A binder for this site on an Actinomycetes acetyltransferase faced a mixed chemical problem. The surface was built mostly from strands and loops, with methionine, leucine and aromatic side chains lying among acidic and basic ones. Covering the nonpolar groups meant also accommodating polar neighbours, which are costly to strip of water without a new partner.

Target sequence: MDRITTERLVLRPFTPQDLDDLHDLHRRPDVTRYLLWDARTRDETAAALATRCRETRLAAEGDNLAIAVQLRATGGLIGEFNLHWLSAELGRAEIGFVQHPDHAGRGYATEAGRQVLRLAFETHGFHRVIGMCNGSNTSSMRLMERLGMRREAYFVQGEMLKGERADLAVYALLAEEWRGARPQVPAPGLPTARG

Starting minibinder, 91 residues: MEKPLSSARDIVDLVYRALKAVKKDVKYILLQVLEETKDYVLLRVFIKYKNGAEKMYDLKVKKTPEMNYERLSSLPDEEFAKKVLKYAEQA

Predicted complex (target, then binder):
């Protein structure tokens, strides 16, 4: 992927120089609480970084694009996104993200996430992008809503996370919704309760 | 269908016990429902091994009357896993 510069951020491939910043993020139990993996040692983070450094483009179904999110003001890593090519036939991808808690609440994840969705729909031409999270992970659910994604499914105990049952929320956005949209404020997705 | 087939939640429970019984040296297993239809559940499987290795794949699990916790729960873990995984295929 080419480097993307926003108002406050740089989105780019990972490099080996990201190890200290990535470990500061991956070592935190509060960061990994809802992730597929546990808090990482430095050696585990180095191995994960080596994989991320190879994940630089989407060339085929099954590929993952690993995206470092850097704050322009400090040069520090404040989070990451990924874009996973799920199906070439169906034009389907998945967006994932990890935000540094010390940088939460500043609109950075929304700013970065909009660029990742633009990359998915406009550069790679996906038809549908999904995002999934633990049903208790309200910050991730709010982020996906701010990105204009609609909650399409809620699976009661549809996730087994580290030996514990949990709910699973599934969000989606279609290419036609992306192309028909302006920069969205989260509002129309608030449901009126219907029993 | 007059009798309900197992739900995605039921399928997650069945597959979790089955994988836990057959996978060796596992630190933990994560399952996520990717899709539920009337005929199957598509699961993402993530396994963290005690040695630090990680594996991720998708598993398509048929919804059949045989996939029923009440019918299977009394079986020994190895026989339970064999019966559950008979209806599952890696996608």
């Amino acid at each position: 992927m080419d480097r993307i510069t926003t108002e406050r951020l740089v989105l780019r491939p990972f490099t080996p120089q990201d190890l200290d910043d990535l470990h500061d993020l991956h070592r935190r139990p509060d960061v990994t609480r809802y992730l597929l993996w546990d808090a990482r040692t430095r050696d585990e983070t180095a191995a994960a970084l080596a994989t991320r450094c190879r994940e630089t483009r989407l060339a085929a179904e099954g590929d993952n694009l690993a995206i470092a999110v850097q704050l322009r003001a400090t040069g520090g890593l404040i989070g990451e996104f990924n874009l996973h090519w799920l199906s070439a036939e169906l034009g389907r991808a998945e967006i994932g993200f990890v935000q540094h808690p010390d940088h939460a609440g500043r609109g950075y994840a929304t700013e970065a996430g909009r660029q990742v969705l633009r990359l998915a729909f406009e550069t790679h031409g996906f038809h549908r992008v999904i995002g999934m999270c633990n049903g208790s992970n309200t910050s991730s659910m709010r982020l996906m809503e701010r990105l204009g994604m609609r909650r399409e499914a809620y699976f009661v105990q549809g996730e087994m996370l580290k030996g514990e049952r949990a709910d699973l929320a599934v969000y989606a956005l279609l290419a036609e919704e992306w192309r028909g949209a302006r920069p969205q404020v989260p509002a129309p997705g608030l449901p009126t309760a219907r029993g | 269908m007059e009798k309900p087939l197992s739900s995605a939640r039921d399928i997650v429970d069945l597959v979790y016990r089955a994988l836990k019984a057959v996978k060796k040296d596992v630190k933990y297993i994560l399952l996520q429902v990717l899709e539920e239809t009337k005929d199957y559940v598509l699961l993402r499987v993530f396994i963290k091994y005690k040695n630090g290795a990680e594996k991720m794949y998708d598993l398509k699990v048929k919804k059949t009357p045989e996939m029923n916790y009440e019918r299977l729960s009394s079986l020994p873990d190895e026989e339970f896993a064999k019966k559950v995984l008979k209806y599952a295929e890696q996608a």

All structures and outcomes described here were computed, and none has been tested by experiment. Each mutant was made from the working design, the best variant up to that point, and compared with it. The starting design filled that role first, although it could not be placed reliably on the target.

## Mutant 1: D13L and Q32F

Hydrophobic side chains replaced the binder's D13, in helix 1, and Q32, in strand 1, neither of which had assignable contacts. The variant was predicted to bind worse. Its placement remained uncertain, and the loss could not be traced to either substitution.

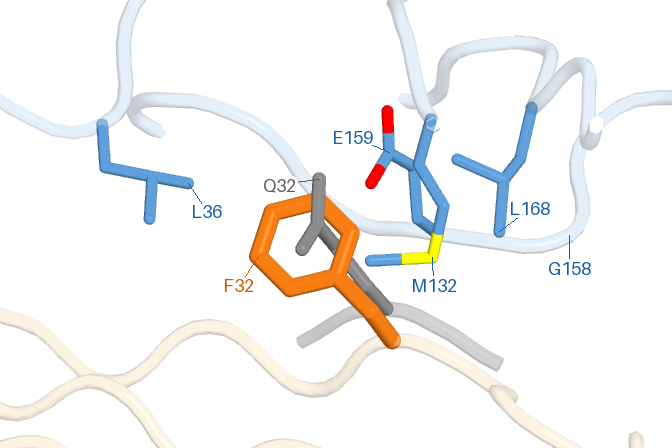
Q32F near target L36, M132, G158, E159 and L168, with the old side chain in gray, the new one in orange and target residues in blue. In every panel, a dashed line is a polar contact in that particular model; the text counts only contacts that most of the models share.

## Mutant 2: Y28K and E36Q

In strand 1 of the binder, Y28K exchanged an aromatic ring for a flexible cation and E36Q removed a negative charge. Neither original residue had a known partner. On this prediction, the pair would make binding weaker. No dependable binding mode emerged to explain why.

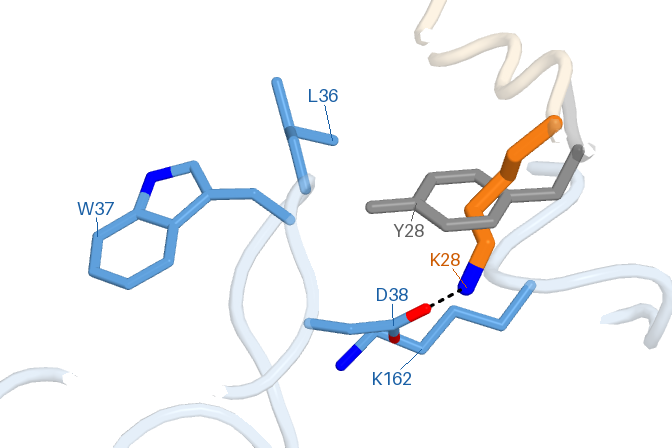
Y28K with target L36, W37, D38 and K162.

## Mutant 3: E36K and F46L

E36K reversed a charge in the binder's strand 1, while F46L removed a ring from strand 2, again at positions without defined contacts. Binding was likely to be comparable. The complex was still unresolved, so this said little about what either position needed.

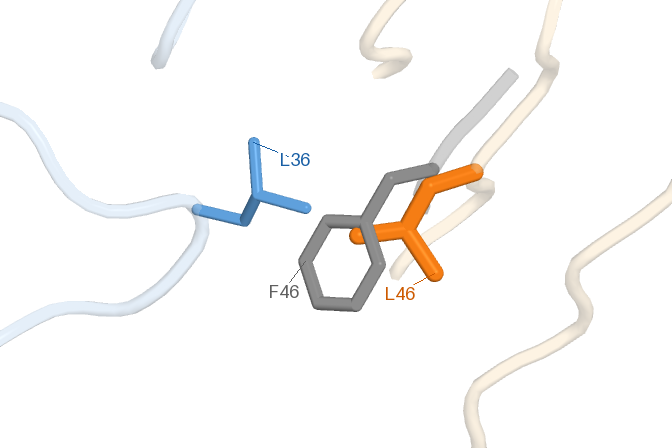
F46L beside target L36.

## Mutant 4: Y16S and K48W

Y16S shortened a side chain in helix 1, and K48W put a bulky indole in place of a lysine in strand 2. What the old residues touched was unknown. The modelled interface was poorer, and without a trustworthy placement the cause stayed open.

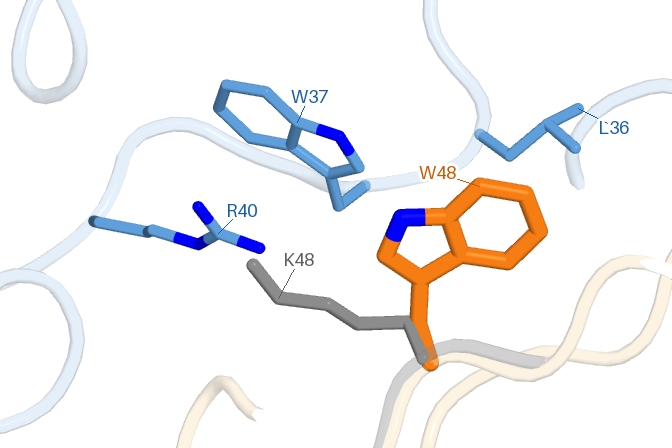
K48W near target L36, W37 and R40, with the old binder laid onto the new pose.

## Mutant 5: V12I and Y87L

The binder's V12, in helix 1, grew to isoleucine, and Y87, in helix 3, became leucine. Neither had established contacts. The computation indicated that binding would be no different, and the binder's position remained in doubt.

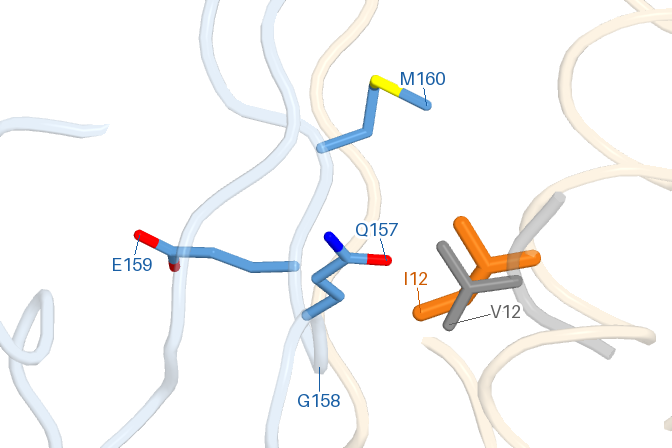
V12I with target Q157, G158, E159 and M160.

## Mutant 6: V12I

V12I was next made alone, adding a methylene group to the same unplaced valine. Binding was expected to be comparable, and again no clear complex formed. Read with the previous mutant, this suggested that Y87L also had little effect.

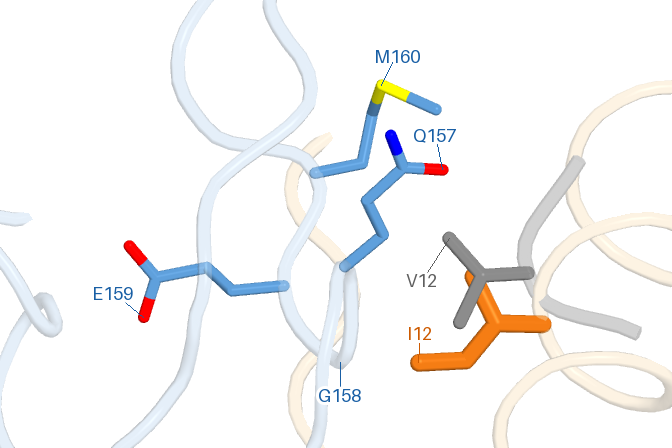
The single substitution V12I beside target residues Q157 to M160.

## Mutant 7: L34F

In strand 1, the binder's L34, whose partners were undefined, became a larger, aromatic phenylalanine. The variant was predicted to bind no differently. The extra nonpolar surface did not settle the binder on the target.

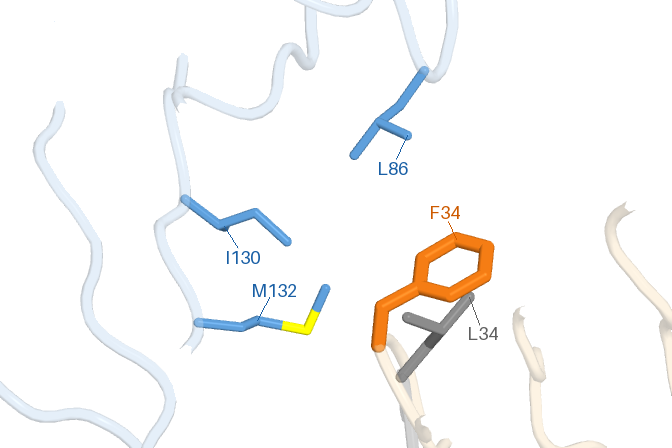
L34F with target L86, I130 and M132.

## Mutant 8: D13R

D13R reversed the charge of a helix 1 aspartate that had no assigned partner. On this prediction, binding would stay about the same. The arginine lay against target R165, where repulsion between like charges may have offset any benefit of packing. The starting sequence remained the working design.

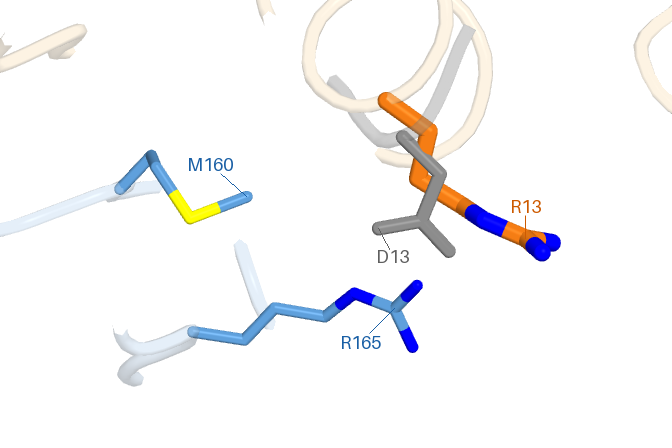
D13R near target M160 and R165.

## Mutant 9: Y28H

The binder's Y28, in strand 1 and without reliable contacts, was changed to histidine. Binding was predicted to be far better, and this mutant became the working design.

The binder now adopted a defined position, in which H28 rested against target L36, D38 and K162 and hydrogen-bonded to D38. The compact imidazole probably offered a polar group at a distance that suited the carboxylate, where the longer tyrosine may have fitted poorly. Lysine had brought no such gain, hinting that positive charge alone was insufficient, although it had been tried only alongside E36Q.

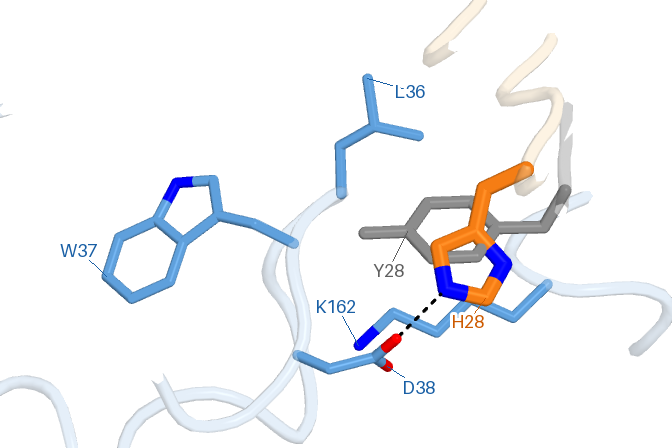
Y28H among target L36, W37, D38 and K162.

## Mutant 10: L30S

Serine replaced the binder's L30, which had lain against target E159 and L161 from strand 1. The modelled interface was about as good as before, and the substitution was not adopted here.

S30 hydrogen-bonded to the backbone of target K162, and the binder shifted, its I29 backbone switching partners from target K162 to G163. Binder E35 gained a salt bridge with target R92, while binder V12 and H28 lost their packing against target M160 and L36, respectively. The gains and losses apparently balanced.

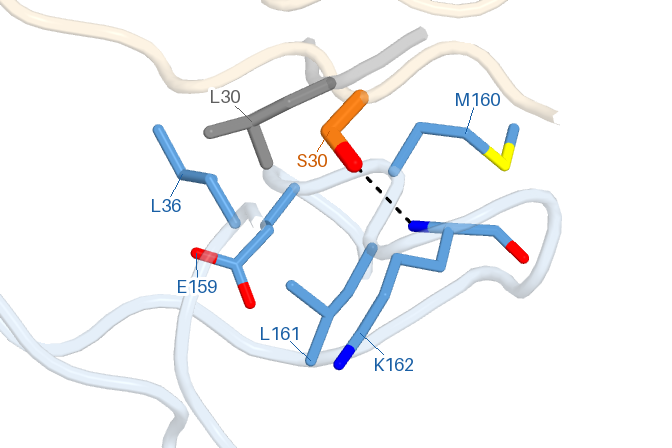
L30S with target L36 and residues E159 to K162.

## Mutant 11: I29V

I29V trimmed a strand 1 residue whose backbone was hydrogen-bonded to that of target K162. By the computation, this would make binding weaker. V29 only grazed target L36, M160, L161 and K162, and a new salt bridge between binder E54 and target R40 did not compensate. The larger isoleucine may have helped hold the strand in position for backbone pairing.

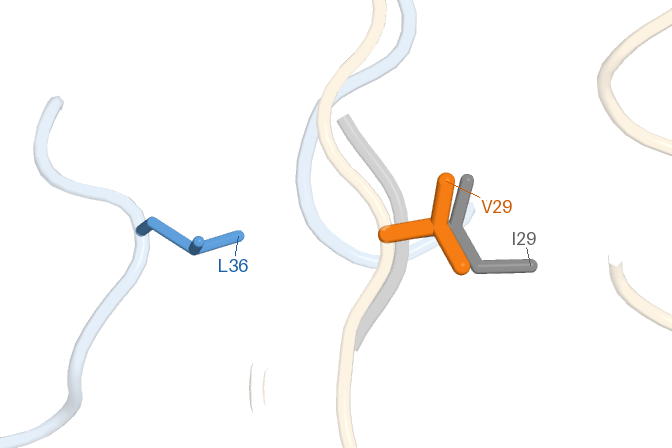
I29V shown with target L36.

## Mutant 12: L34V

The binder's L34, which in the working design contacted target M132, was shortened to valine. Binding was likely to be far poorer. V34 no longer packed against the methionine and merely brushed target F155, and the backbone bond from binder I29 to target K162 disappeared. Reach therefore seemed important here. The neutral L34F result was compatible with this, though it came from a binder with no settled position.

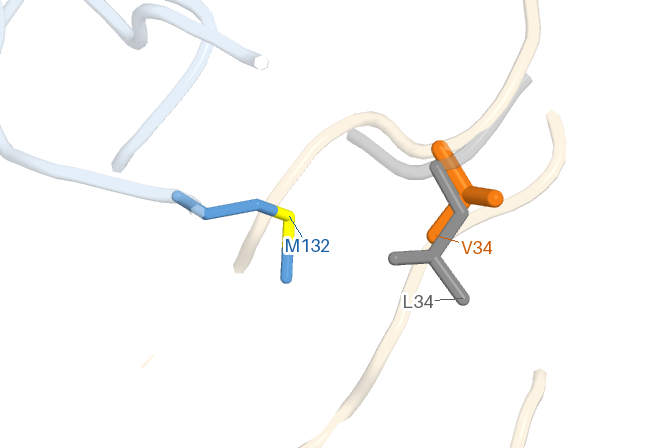
L34V beside target M132.

## Mutant 13: R9S and L30S

Serines replaced both R9, which touched target Q157 from helix 1, and L30, which lay against target E159 and L161. This variant was predicted to bind better and became the working design.

S9 kept the contact with Q157, and S30 again bonded to the backbone of target K162 as binder I29 paired with target G163. Target L36 lost its contacts with binder H28 and K48 but met Q32, and binder E54 formed a salt bridge with target R40. Because L30S alone had been neutral, the gain appeared to require R9S, by itself or in combination. Removing a long, charged side chain may have let the helix settle, but the contacts at position 9 did not show why.

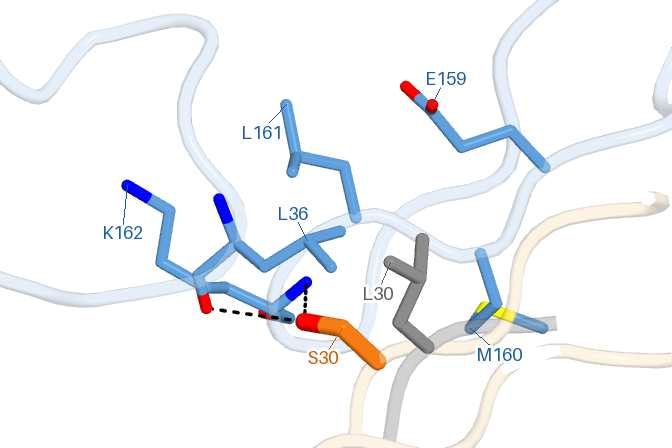
L30S in the double mutant, with target L36, E159, M160, L161 and K162.

## Mutant 14: F46E

Glutamate replaced the binder's F46, whose ring extended from strand 2 onto target L36 and W37. On this prediction, binding would be much weaker. E46 still touched L36 but lost W37. The likely penalty combined lost aromatic packing with the cost of holding a carboxylate against a nonpolar patch. F46L had been tolerated earlier, but it added no charge at this position and was tested with E36K before the interface was defined.

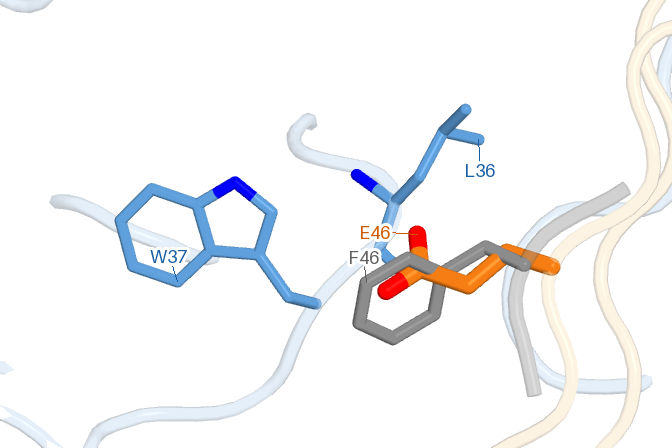
F46E against target L36 and W37.

## Mutant 15: V12L

The binder's V12, which sat against target G158, was enlarged to leucine. Binding was expected to be comparable, and valine was retained. L12 spread across target G158, E159 and M160, but binder Y16 lost its packing with target G163, as did binder L31 with M160. The added bulk seemed only to redistribute contact.

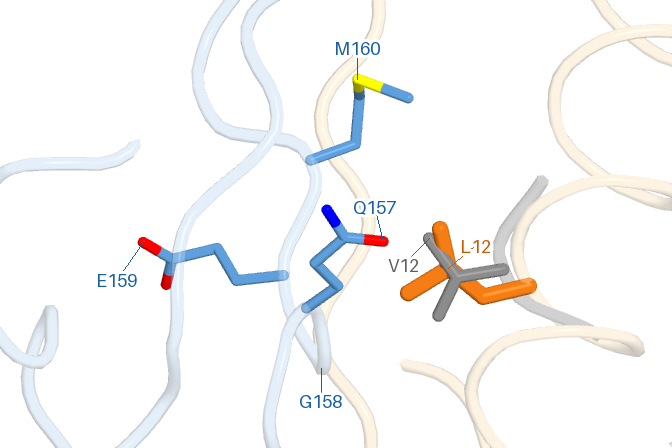
V12L alongside target Q157, G158, E159 and M160.

## Mutant 16: L31F

Phenylalanine replaced L31 in strand 1, a residue that both packed against target M160 and paired with its backbone. The variant was predicted to bind far worse. F31 kept both interactions, while binder S9 lost touch with target Q157. The ring may have crowded the neighbouring helix, but so small a change in contacts did not explain the size of the loss.

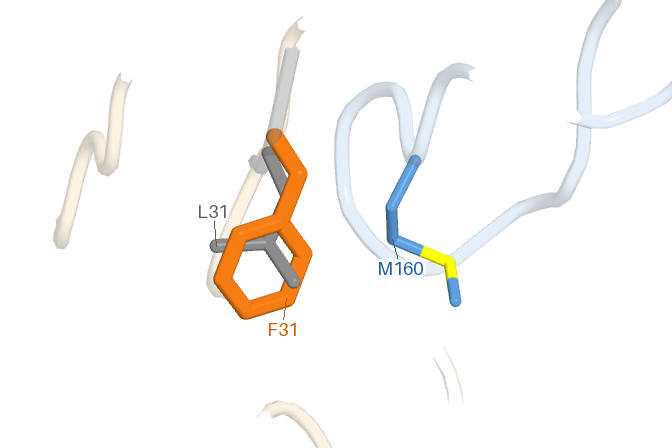
L31F next to target M160.

## The resulting interface

The best design was mutant 13, carrying R9S, Y28H and L30S, and its predicted binding was far better than that of the start.

Final sequence: MEKPLSSASDIVDLVYRALKAVKKDVKHISLQVLEETKDYVLLRVFIKYKNGAEKMYDLKVKKTPEMNYERLSSLPDEEFAKKVLKYAEQA

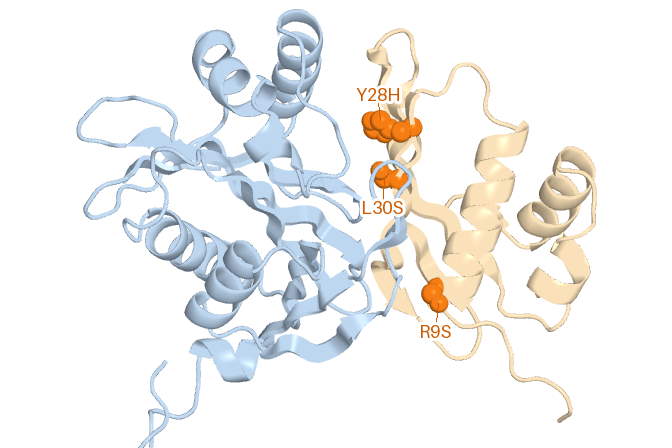
The whole final complex, with the target in pale blue, the binder in pale orange and the side chains that differ from the start as orange spheres.

The predictions favored a binder that laid a strand along the target's backbone, with binder I29, L31 and V33 hydrogen-bonded to target G163, M160 and G158. Helix 1 added packing through S9, V12 and Y16. Salt bridges joined binder D13, K27, R44, K48 and E54 to target R165, D38, E94, E44 and R40, respectively, although their individual worth was not established.

The clearest preference was for histidine at binder position 28, a compact hydrogen-bonding partner for target D38. The predictions also favored isoleucine at 29, leucine at 31, a hydrophobic side chain at 34 long enough to reach target M132, and a nonpolar ring at 46 against target L36 and W37. Serines at 9 and 30 helped as a pair, whereas extra bulk at 12 brought nothing. The changes to avoid were shortening 29 or 34 to valine, enlarging 31 to phenylalanine, and placing a negative charge at 46.